Reading a nanobody's interface with a FAS1 domain-containing protein

The starting design is a nanobody of 125 residues, and modelling finds no convincing way for it to sit on its target, a FAS1 domain-containing protein from Fodinibius. Every structure and binding effect described here is computed, not measured.

Target sequence: MKYFQKIFRFALTLSLLIAFSDVHAQSILEKLKSNSQTSQFAQALENTGVDNRINQAGPFTVFAPTNAAFDKLSVGQKSDSNLLLNHILTGMATERSLRAMSDITCLSGKTISVQNKNSTNLTIESNRISVSNIKTSNGVIHIIDGVIK

Starting nanobody: QVQLVESGGGLVQTGGSLRLSCAASGRTSSLAAMGWFRQAPGKEREFVSSIRLSDGRTFYANSVKGRFTISRDNAKNTVYLQMNSLKAEDTAVYYCAAAKRPPGFLPDEGNYDYWGQGTQVTVSS

Predicted complex (target, then binder):
Amino acid sequence: MKYFQKIFRFALTLSLLIAFSDVHAQSILEKLKSNSQTSQFAQALENTGVDNRINQAGPFTVFAPTNAAFDKLSVGQKSDSNLLLNHILTGMATERSLRAMSDITCLSGKTISVQNKNSTNLTIESNRISVSNIKTSNGVIHIIDGVIK
Amino acid sequence: QVQLVESGGGLVQTGGSLRLSCAASGRTSSLAAMGWFRQAPGKEREFVSSIRLSDGRTFYANSVKGRFTISRDNAKNTVYLQMNSLKAEDTAVYYCAAAKRPPGFLPDEGNYDYWGQGTQVTVSS
Repeated sequence: MKYFQKIFRFALTLSLLIAFSDVHAQSILEKLKSNSQTSQFAQALENTGVDNRINQAGPFTVFAPTNAAFDKLSVGQKSDSNLLLNHILTGMATERSLRAMSDITCLSGKTISVQNKNSTNLTIESNRISVSNIKTSNGVIHIIDGVIK
Repeated sequence: QVQLVESGGGLVQTGGSLRLSCAASGRTSSLAAMGWFRQAPGKEREFVSSIRLSDGRTFYANSVKGRFTISRDNAKNTVYLQMNSLKAEDTAVYYCAAAKRPPGFLPDEGNYDYWGQGTQVTVSS
């Protein structure tokens, strides 16, 4: 922690806030944009304005398709706000709590299945979760190997 | 500020029944949901059942569907868990929980703001 002689309450307070902001967890959108596997899904959220649904305190849960999965979509599908909203829940949904359920309801209003295997391969609407429980400042990300249509 | 007090735990044989109660007191008008979680020895706490207070909609973990019923008494700010057809794997400490925000994903314990002290349920074979 760095202190300046000239201080002042504002200078010290501002320096601490700046230093602490550098160590704070990233938001869902920031994590999605910085992850090389999810950057195209993040771009689609921004291009459609769906990112505004998750730029709040939350918490939210996002099932983020890999770029490989997202690349298979048509141009119209990549810009379909309802398709993107299939990937968002309100509330914190960790992998363990998802395994307790057979179905969940997405922000789009679509009910999607949870194939709760007693194995490592949890599947959401037939899409395998490859990386689970990525924590963020306003929720959690699960990376999936397909798209929830 | 909300306090939750569980009661009704005990020892029961396999196939038997118990009814748990959770009384809420304090600023209960701000609550959006109430529910039950359980923790068996050596395991993480897991979701059992919940009820959304705005419309009375109920939610159940797959492991208890058809055997457990959550209900409420609005006049007394109390929720109940009727547990039927009990199995050895139902042995756990059962915790009441309450959320002050409208429910998003009710099965996740991270969405609950208030917790009771727990009541022991033991199912012997």

Residues are numbered sequentially along each chain, without an antibody numbering scheme. Each mutant is made from the best design so far, called the baseline, and compared with it.

N111F replaces a small polar amide with an aromatic ring in CDR3, the nanobody's third binding loop. With no settled pose, Asn111 has no known partners. Does the nanobody bind better with N111F?

Prediction: No, worse. The mutant cannot be placed reliably either, so contacts offer no explanation.

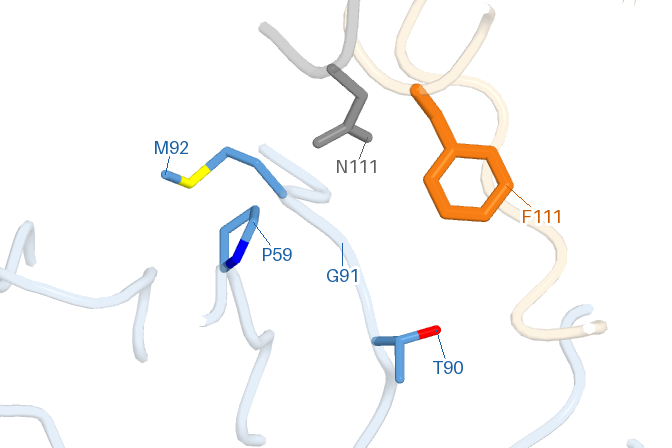
N111F, with the old side chain in gray, the new one in orange, and target Pro59, Thr90, Gly91 and Met92 in blue. In every panel, a dashed line is a polar contact in that particular model; the text follows the consensus of the predictions, so the two can differ.

N111L gives the same asparagine a nonpolar replacement closer to its own size. Does it hurt binding?

Prediction: Yes, it hurts. The pose remains uncertain, though losses with both leucine and phenylalanine suggest that a greasy side chain does not suit this position.

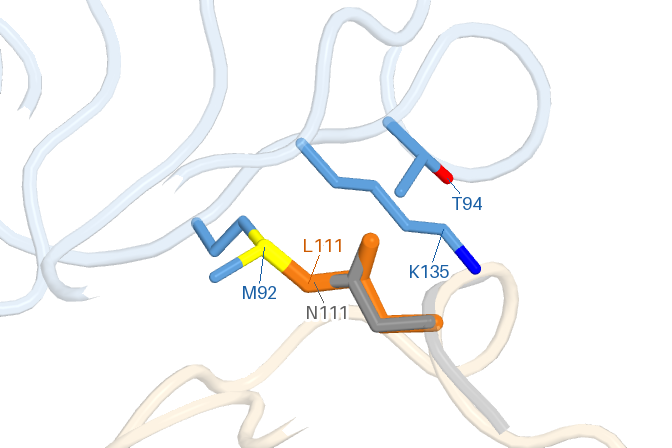
N111L near target Met92, Thr94 and Lys135, with the old binder laid onto the new pose.

F105T exchanges the ring of CDR3's Phe105, whose partners are also unknown, for a small, branched side chain with a hydroxyl. Does it leave binding intact?

Prediction: No, it impairs binding. The ring may supply useful bulk, but there is no dependable pose to show where.

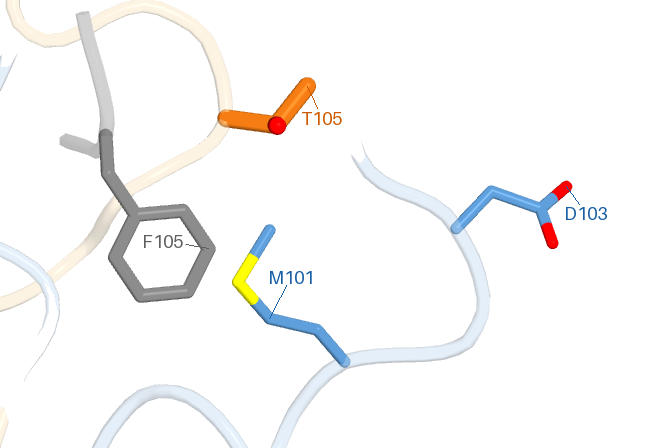
F105T near target Met101 and Asp103, with the old binder laid onto the new pose.

N111D keeps the shape of the binder's Asn111 but turns its amide into a negatively charged carboxylate. Would it be worth keeping?

Prediction: No, binding declines. The placement is still unresolved. Shape alone seems insufficient here, perhaps because the amide's ability to donate a hydrogen bond matters.

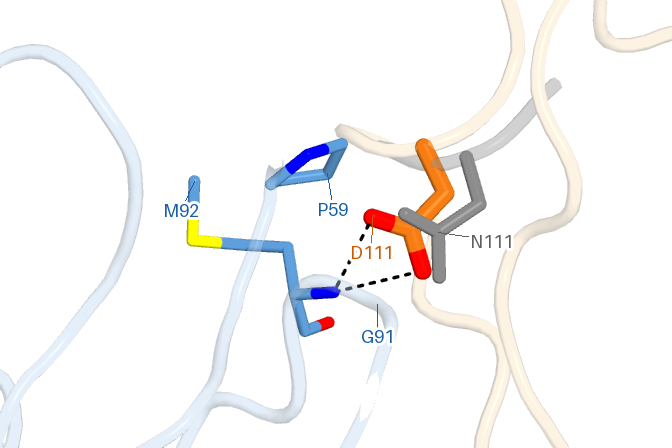
N111D beside target Pro59, Gly91 and Met92.

P107T removes the ring that constrains the CDR3 backbone at Pro107, another residue with no assignable contacts. Would this mutant bind more weakly than the baseline, or more strongly?

Prediction: More weakly, most likely. No clear pose emerges, so a loosened loop is only a guess at the cause.

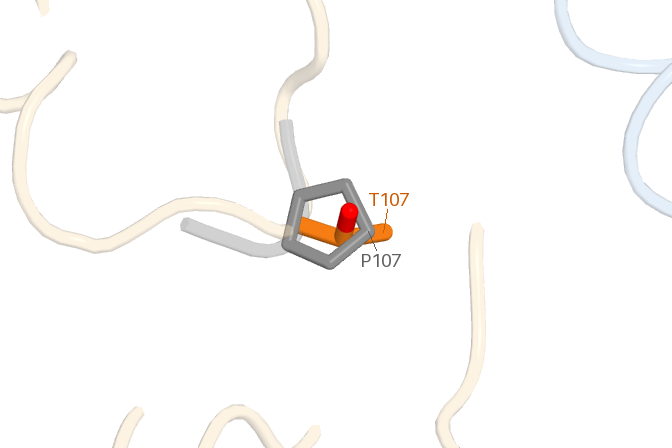
P107T, with the old binder laid onto the new pose and no target residue close enough to draw.

P107R puts a long, positively charged side chain in place of that proline. Does the nanobody bind better with it?

Prediction: No, worse. Again there are no trustworthy contacts to interpret, and the starting design remains the baseline.

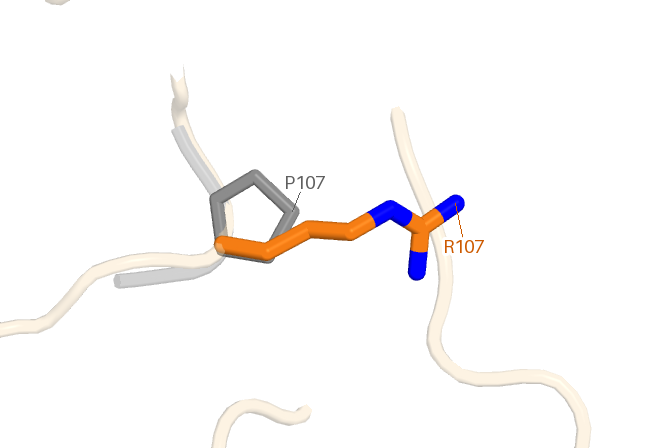
P107R, with the old binder laid onto the new pose and no target residue within drawing range.

G104E adds an acidic side chain at CDR3's Gly104, a flexible point with no established partner. Does it hurt binding?

Prediction: No, it helps greatly. The nanobody now takes a definite pose. Its Glu104 rests against Thr90 on a target strand and uses its own backbone to hydrogen-bond with that threonine's backbone and side chain. The carboxylate forms no salt bridge, so the gain may come from giving up glycine's flexibility and holding the loop in a shape that pairs with the strand. G104E joins the baseline.

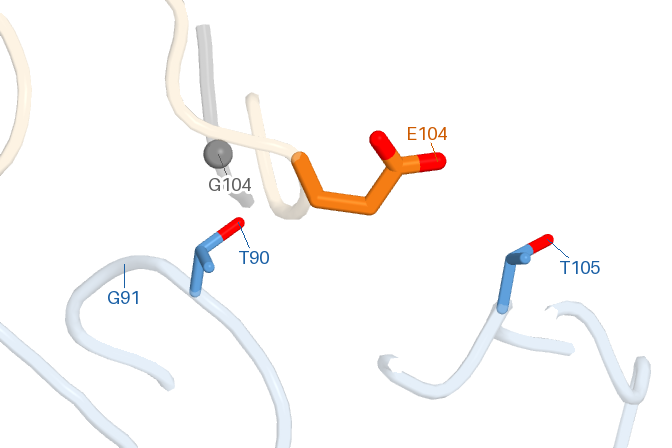
G104E beside target Thr90, Gly91 and Thr105.

G110N gives an amide side chain to another CDR3 glycine, one that makes no lasting contact with the target. Does it leave binding intact?

Prediction: Yes, and it improves it. The new Asn110 lies against Met92 in a target loop. It probably adds contact surface that glycine cannot offer, and may also steady CDR3. G110N is carried forward.

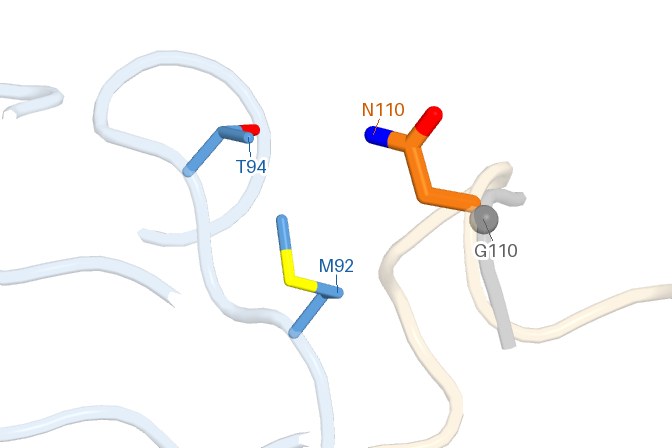
G110N beside target Met92 and Thr94.

N111S shortens the binder's Asn111 while keeping it polar. In the current baseline, this asparagine touches target Gly91 and Met92 and hydrogen-bonds to the Met92 backbone. Would the change be worth keeping?

Prediction: No, binding declines sharply, and the pose becomes uncertain. Serine's hydroxyl may be unable to reach the target backbone. A need for a hydrogen-bond donor of this length would also fit the earlier losses with phenylalanine, leucine and aspartate, although those come from a design without a defined pose.

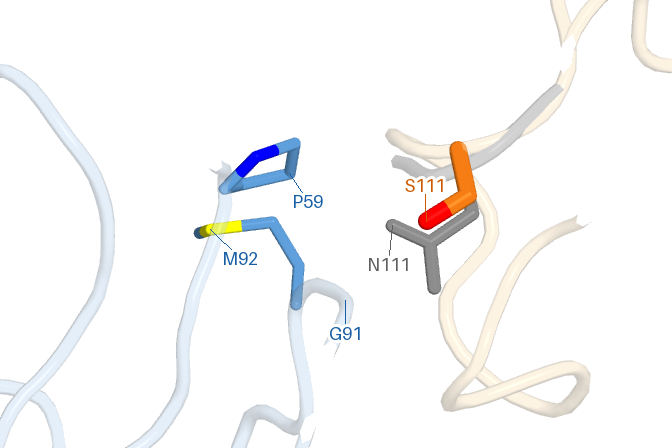
N111S laid onto the earlier design's pose, near target Pro59, Gly91 and Met92.

D108N neutralizes CDR3's Asp108 with little change in size. The aspartate nestles against target Met92, Ala93 and Ser97, hydrogen-bonding to the Thr94 backbone and to the Thr94 and Ser97 side chains. Would the mutant bind more weakly or more strongly?

Prediction: Much more weakly, most likely, with no reliable placement left. A carboxylate accepts hydrogen bonds through both oxygens, which suits a cluster of hydroxyl and backbone NH groups. Asparagine swaps one oxygen for a donor and probably spoils that match.

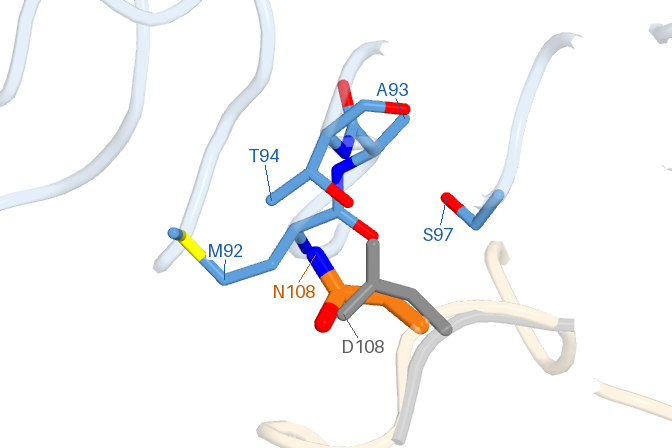
D108N laid onto the earlier design's pose, near target Met92, Ala93, Thr94 and Ser97.

D55G removes an acidic side chain from CDR2, the second binding loop, where Asp55 has no persistent contact with the target. Does the nanobody bind better with it?

Prediction: Yes, better. Gly55 has no steady partner either, so contacts do not explain the gain. An indirect effect of charge or backbone freedom is possible. D55G enters the baseline.

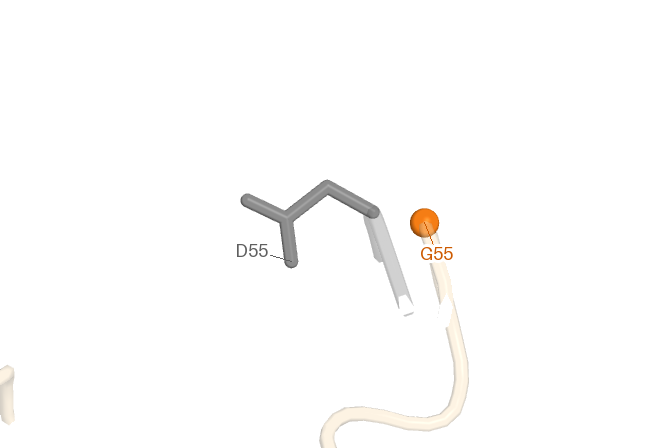
D55G, with no target residue close enough to draw.

P107L places a larger, more flexible hydrophobic residue at the binder's Pro107, which now leans on target Met101. Does it hurt binding?

Prediction: Yes, badly. The mutant has no settled pose. Leucine is normally a good neighbour for methionine, which suggests that proline contributes something beyond nonpolar surface, such as a particular bend in CDR3.

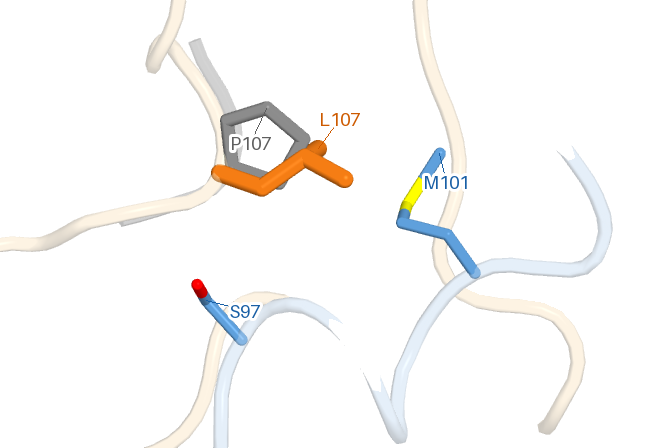
P107L laid onto the earlier design's pose, near target Ser97 and Met101.

P107W offers target Met101 a broad aromatic ring in place of the same compact proline. Does it leave binding intact?

Prediction: No, it severely impairs binding, and the nanobody can no longer be placed with confidence. Tryptophan may crowd the site as well as releasing the backbone constraint.

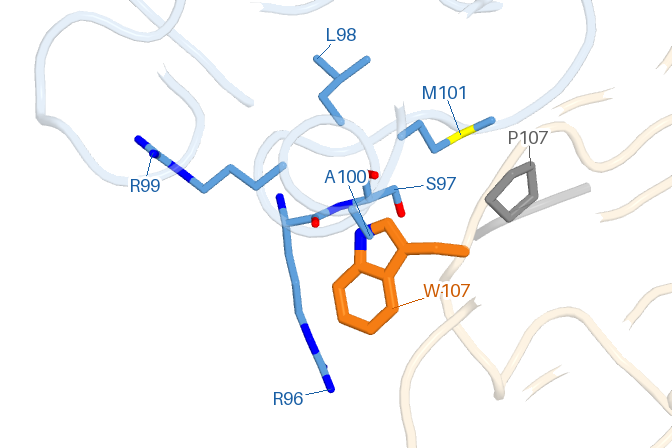
P107W beside the target stretch from Arg96 to Met101.

N110I replaces the binder's Asn110, which touches target Met92, with a branched hydrophobic residue. Would it be worth keeping?

Prediction: No, binding declines steeply. Ile110 still touches target Met92, and new contacts appear between binder Asn62 and target Met101 and between binder Phe105 and target Leu89. However, the salt bridge from binder Glu109 to target Arg96 disappears. Isoleucine may shift the loop enough to cost its neighbour a charge pair that the added packing cannot replace.

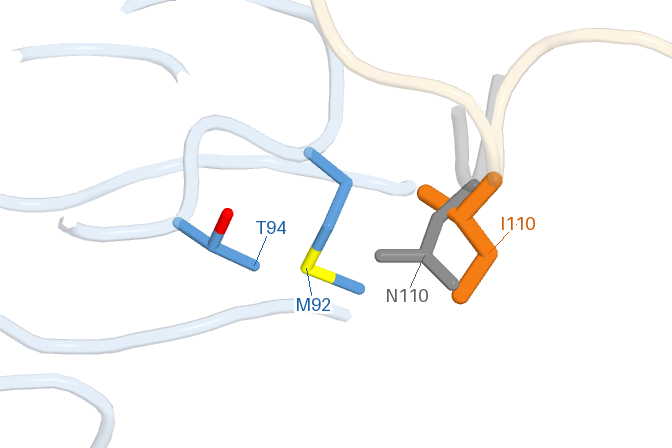
N110I beside target Met92 and Thr94.

P107I substitutes a side chain that branches close to the backbone for the binder proline resting on target Met101. Would this mutant bind more weakly or more strongly?

Prediction: Far more weakly, most likely, and without a dependable pose. Threonine, arginine, leucine, tryptophan and isoleucine differ widely, yet all fall short of proline. The simplest inference is that the loop depends on proline's geometry.

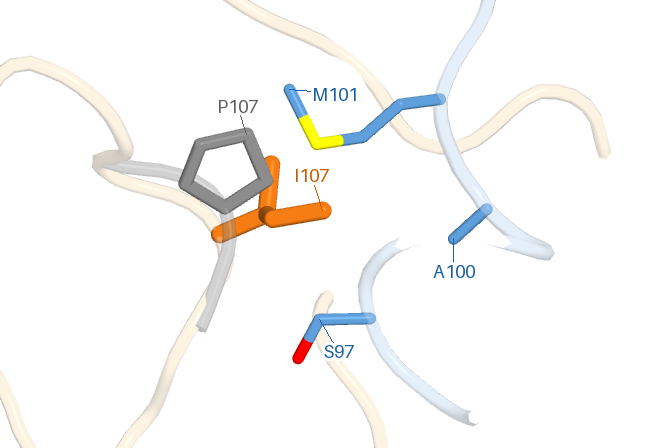
P107I beside target Ser97, Ala100 and Met101.

F105Y adds a hydroxyl to the binder's Phe105. Its ring sits among target Ala93, Ser97, Leu98, Met101 and Ile104, while its backbone hydrogen-bonds with that of target Thr90. Does the nanobody bind better with F105Y?

Prediction: Yes, better. Tyr105 keeps the backbone pairing and most of the packing, leaving target Met101 and reaching Leu89 and Met92. It also hydrogen-bonds to the Ser97 side chain and the backbones of Ser97 and Leu98 in a target helix. Elsewhere, binder Lys65 takes over from Asn62 in bonding to target Ser102. The pocket appears to suit a hydrophobic ring with a polar group that can engage the helix. F105Y is carried forward.

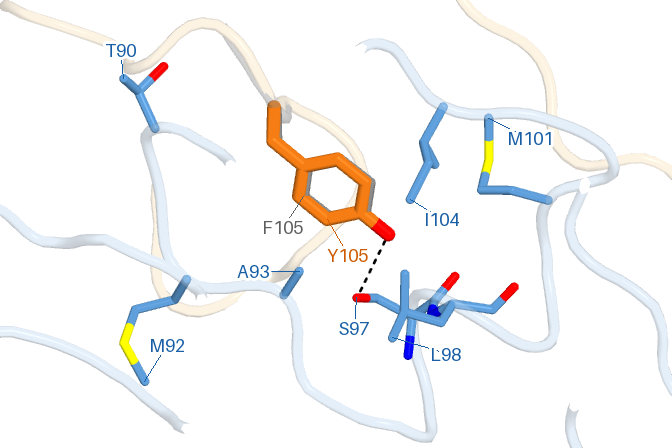
F105Y among target Thr90, Met92, Ala93, Ser97, Leu98, Met101 and Ile104.

Y105W puts a larger ring system in place of that tyrosine, which packs between target Leu89, Leu98 and Ile104 and bonds to the helix. Does it hurt binding?

Prediction: No, binding is essentially unchanged. Trp105 retains the hydrogen bonds to target Thr90 and the Ser97 side chain, trades Met92 for Met101, and loses the bonds to the helix backbone. Binder Asn62 touches target Met101 and replaces Lys65 as the partner of target Ser102. Tyrosine and tryptophan both reach target Leu89 and bond to Ser97, which may explain their similar showing. The baseline keeps Tyr105.

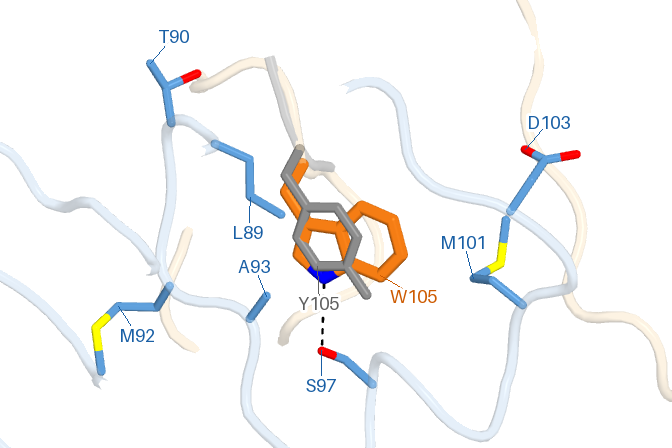
Y105W among target Leu89, Thr90, Met92, Ala93, Ser97, Met101 and Asp103.

P103E introduces a flexible, acidic residue at CDR3's Pro103, which lies against target Gly91. Does it leave binding intact?

Prediction: No, it impairs binding. Glu103 still meets target Gly91, and binder Asn62 gains a hydrogen bond to target Ser102, so the contacts do not account for the decline. Proline may help position the neighbouring binder residues that pair with the target strand. Pro103 stays.

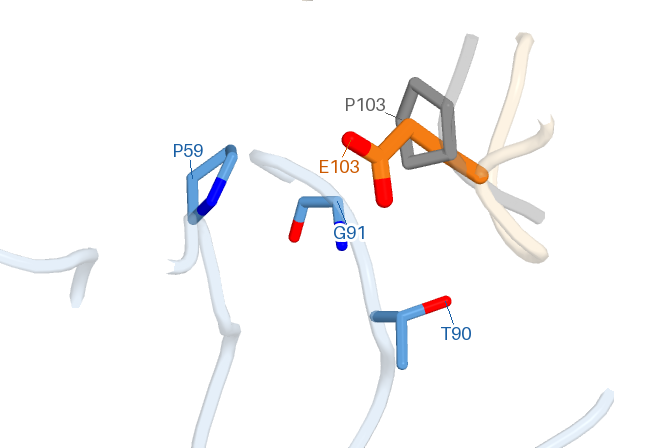
P103E beside target Pro59, Thr90 and Gly91.

The best design overall is D55G/G104E/F105Y/G110N. It is predicted to bind far better than the starting nanobody, and its interface is modelled with confidence.

Final nanobody: QVQLVESGGGLVQTGGSLRLSCAASGRTSSLAAMGWFRQAPGKEREFVSSIRLSGGRTFYANSVKGRFTISRDNAKNTVYLQMNSLKAEDTAVYYCAAAKRPPEYLPDENNYDYWGQGTQVTVSS

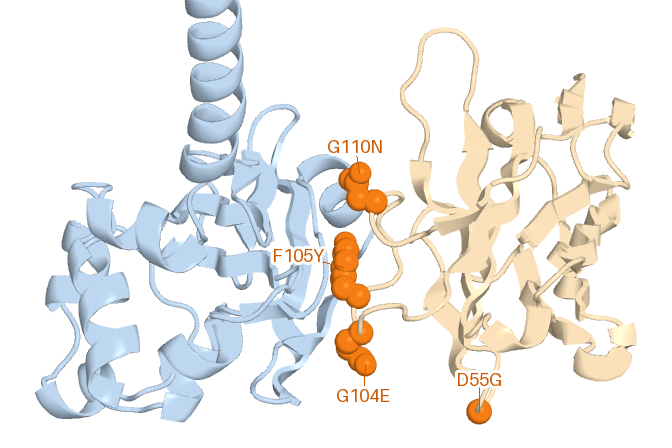
The whole final complex, with the target in pale blue, the binder in pale orange and the side chains that differ from the start as orange spheres.

What, then, does this target want from a binder? The predictions favor a CDR3 that follows the target surface from Leu89 to Ile104. Binder positions 104 and 105 offer their backbone to target Thr90, and glutamate serves much better than glycine at 104, although nothing shows that its charge is needed. Position 105 favors a large aromatic side chain able to hydrogen-bond to target Ser97, with tyrosine and tryptophan about equal.

Further along CDR3, the predictions favor closely matched polar residues: Asp108 for target Thr94 and Ser97, Asn110 against target Met92, and Asn111 bonded to that methionine's backbone. Binder Glu109 and framework Glu44 form salt bridges with target Arg96, which also bonds to the backbone of binder Arg45. Framework Phe47, Asn62 and Lys65 meet target Met101, Ala100 and Ser102, respectively. No mutant directly tests Glu109 or these framework residues. Away from the contacts, glycine is preferred to aspartate at binder position 55 for reasons that remain unclear.

The predictions argue against replacing the binder's Pro103 or Pro107, neutralizing Asp108, shrinking the ring at 105 or giving up the amides at 110 and 111. Although the target presents methionines here, every larger or greasier side chain tried at binder positions 107, 110 and 111 lowers predicted binding, so preserving the loop's shape and polar contacts appears to matter more than adding hydrophobic surface.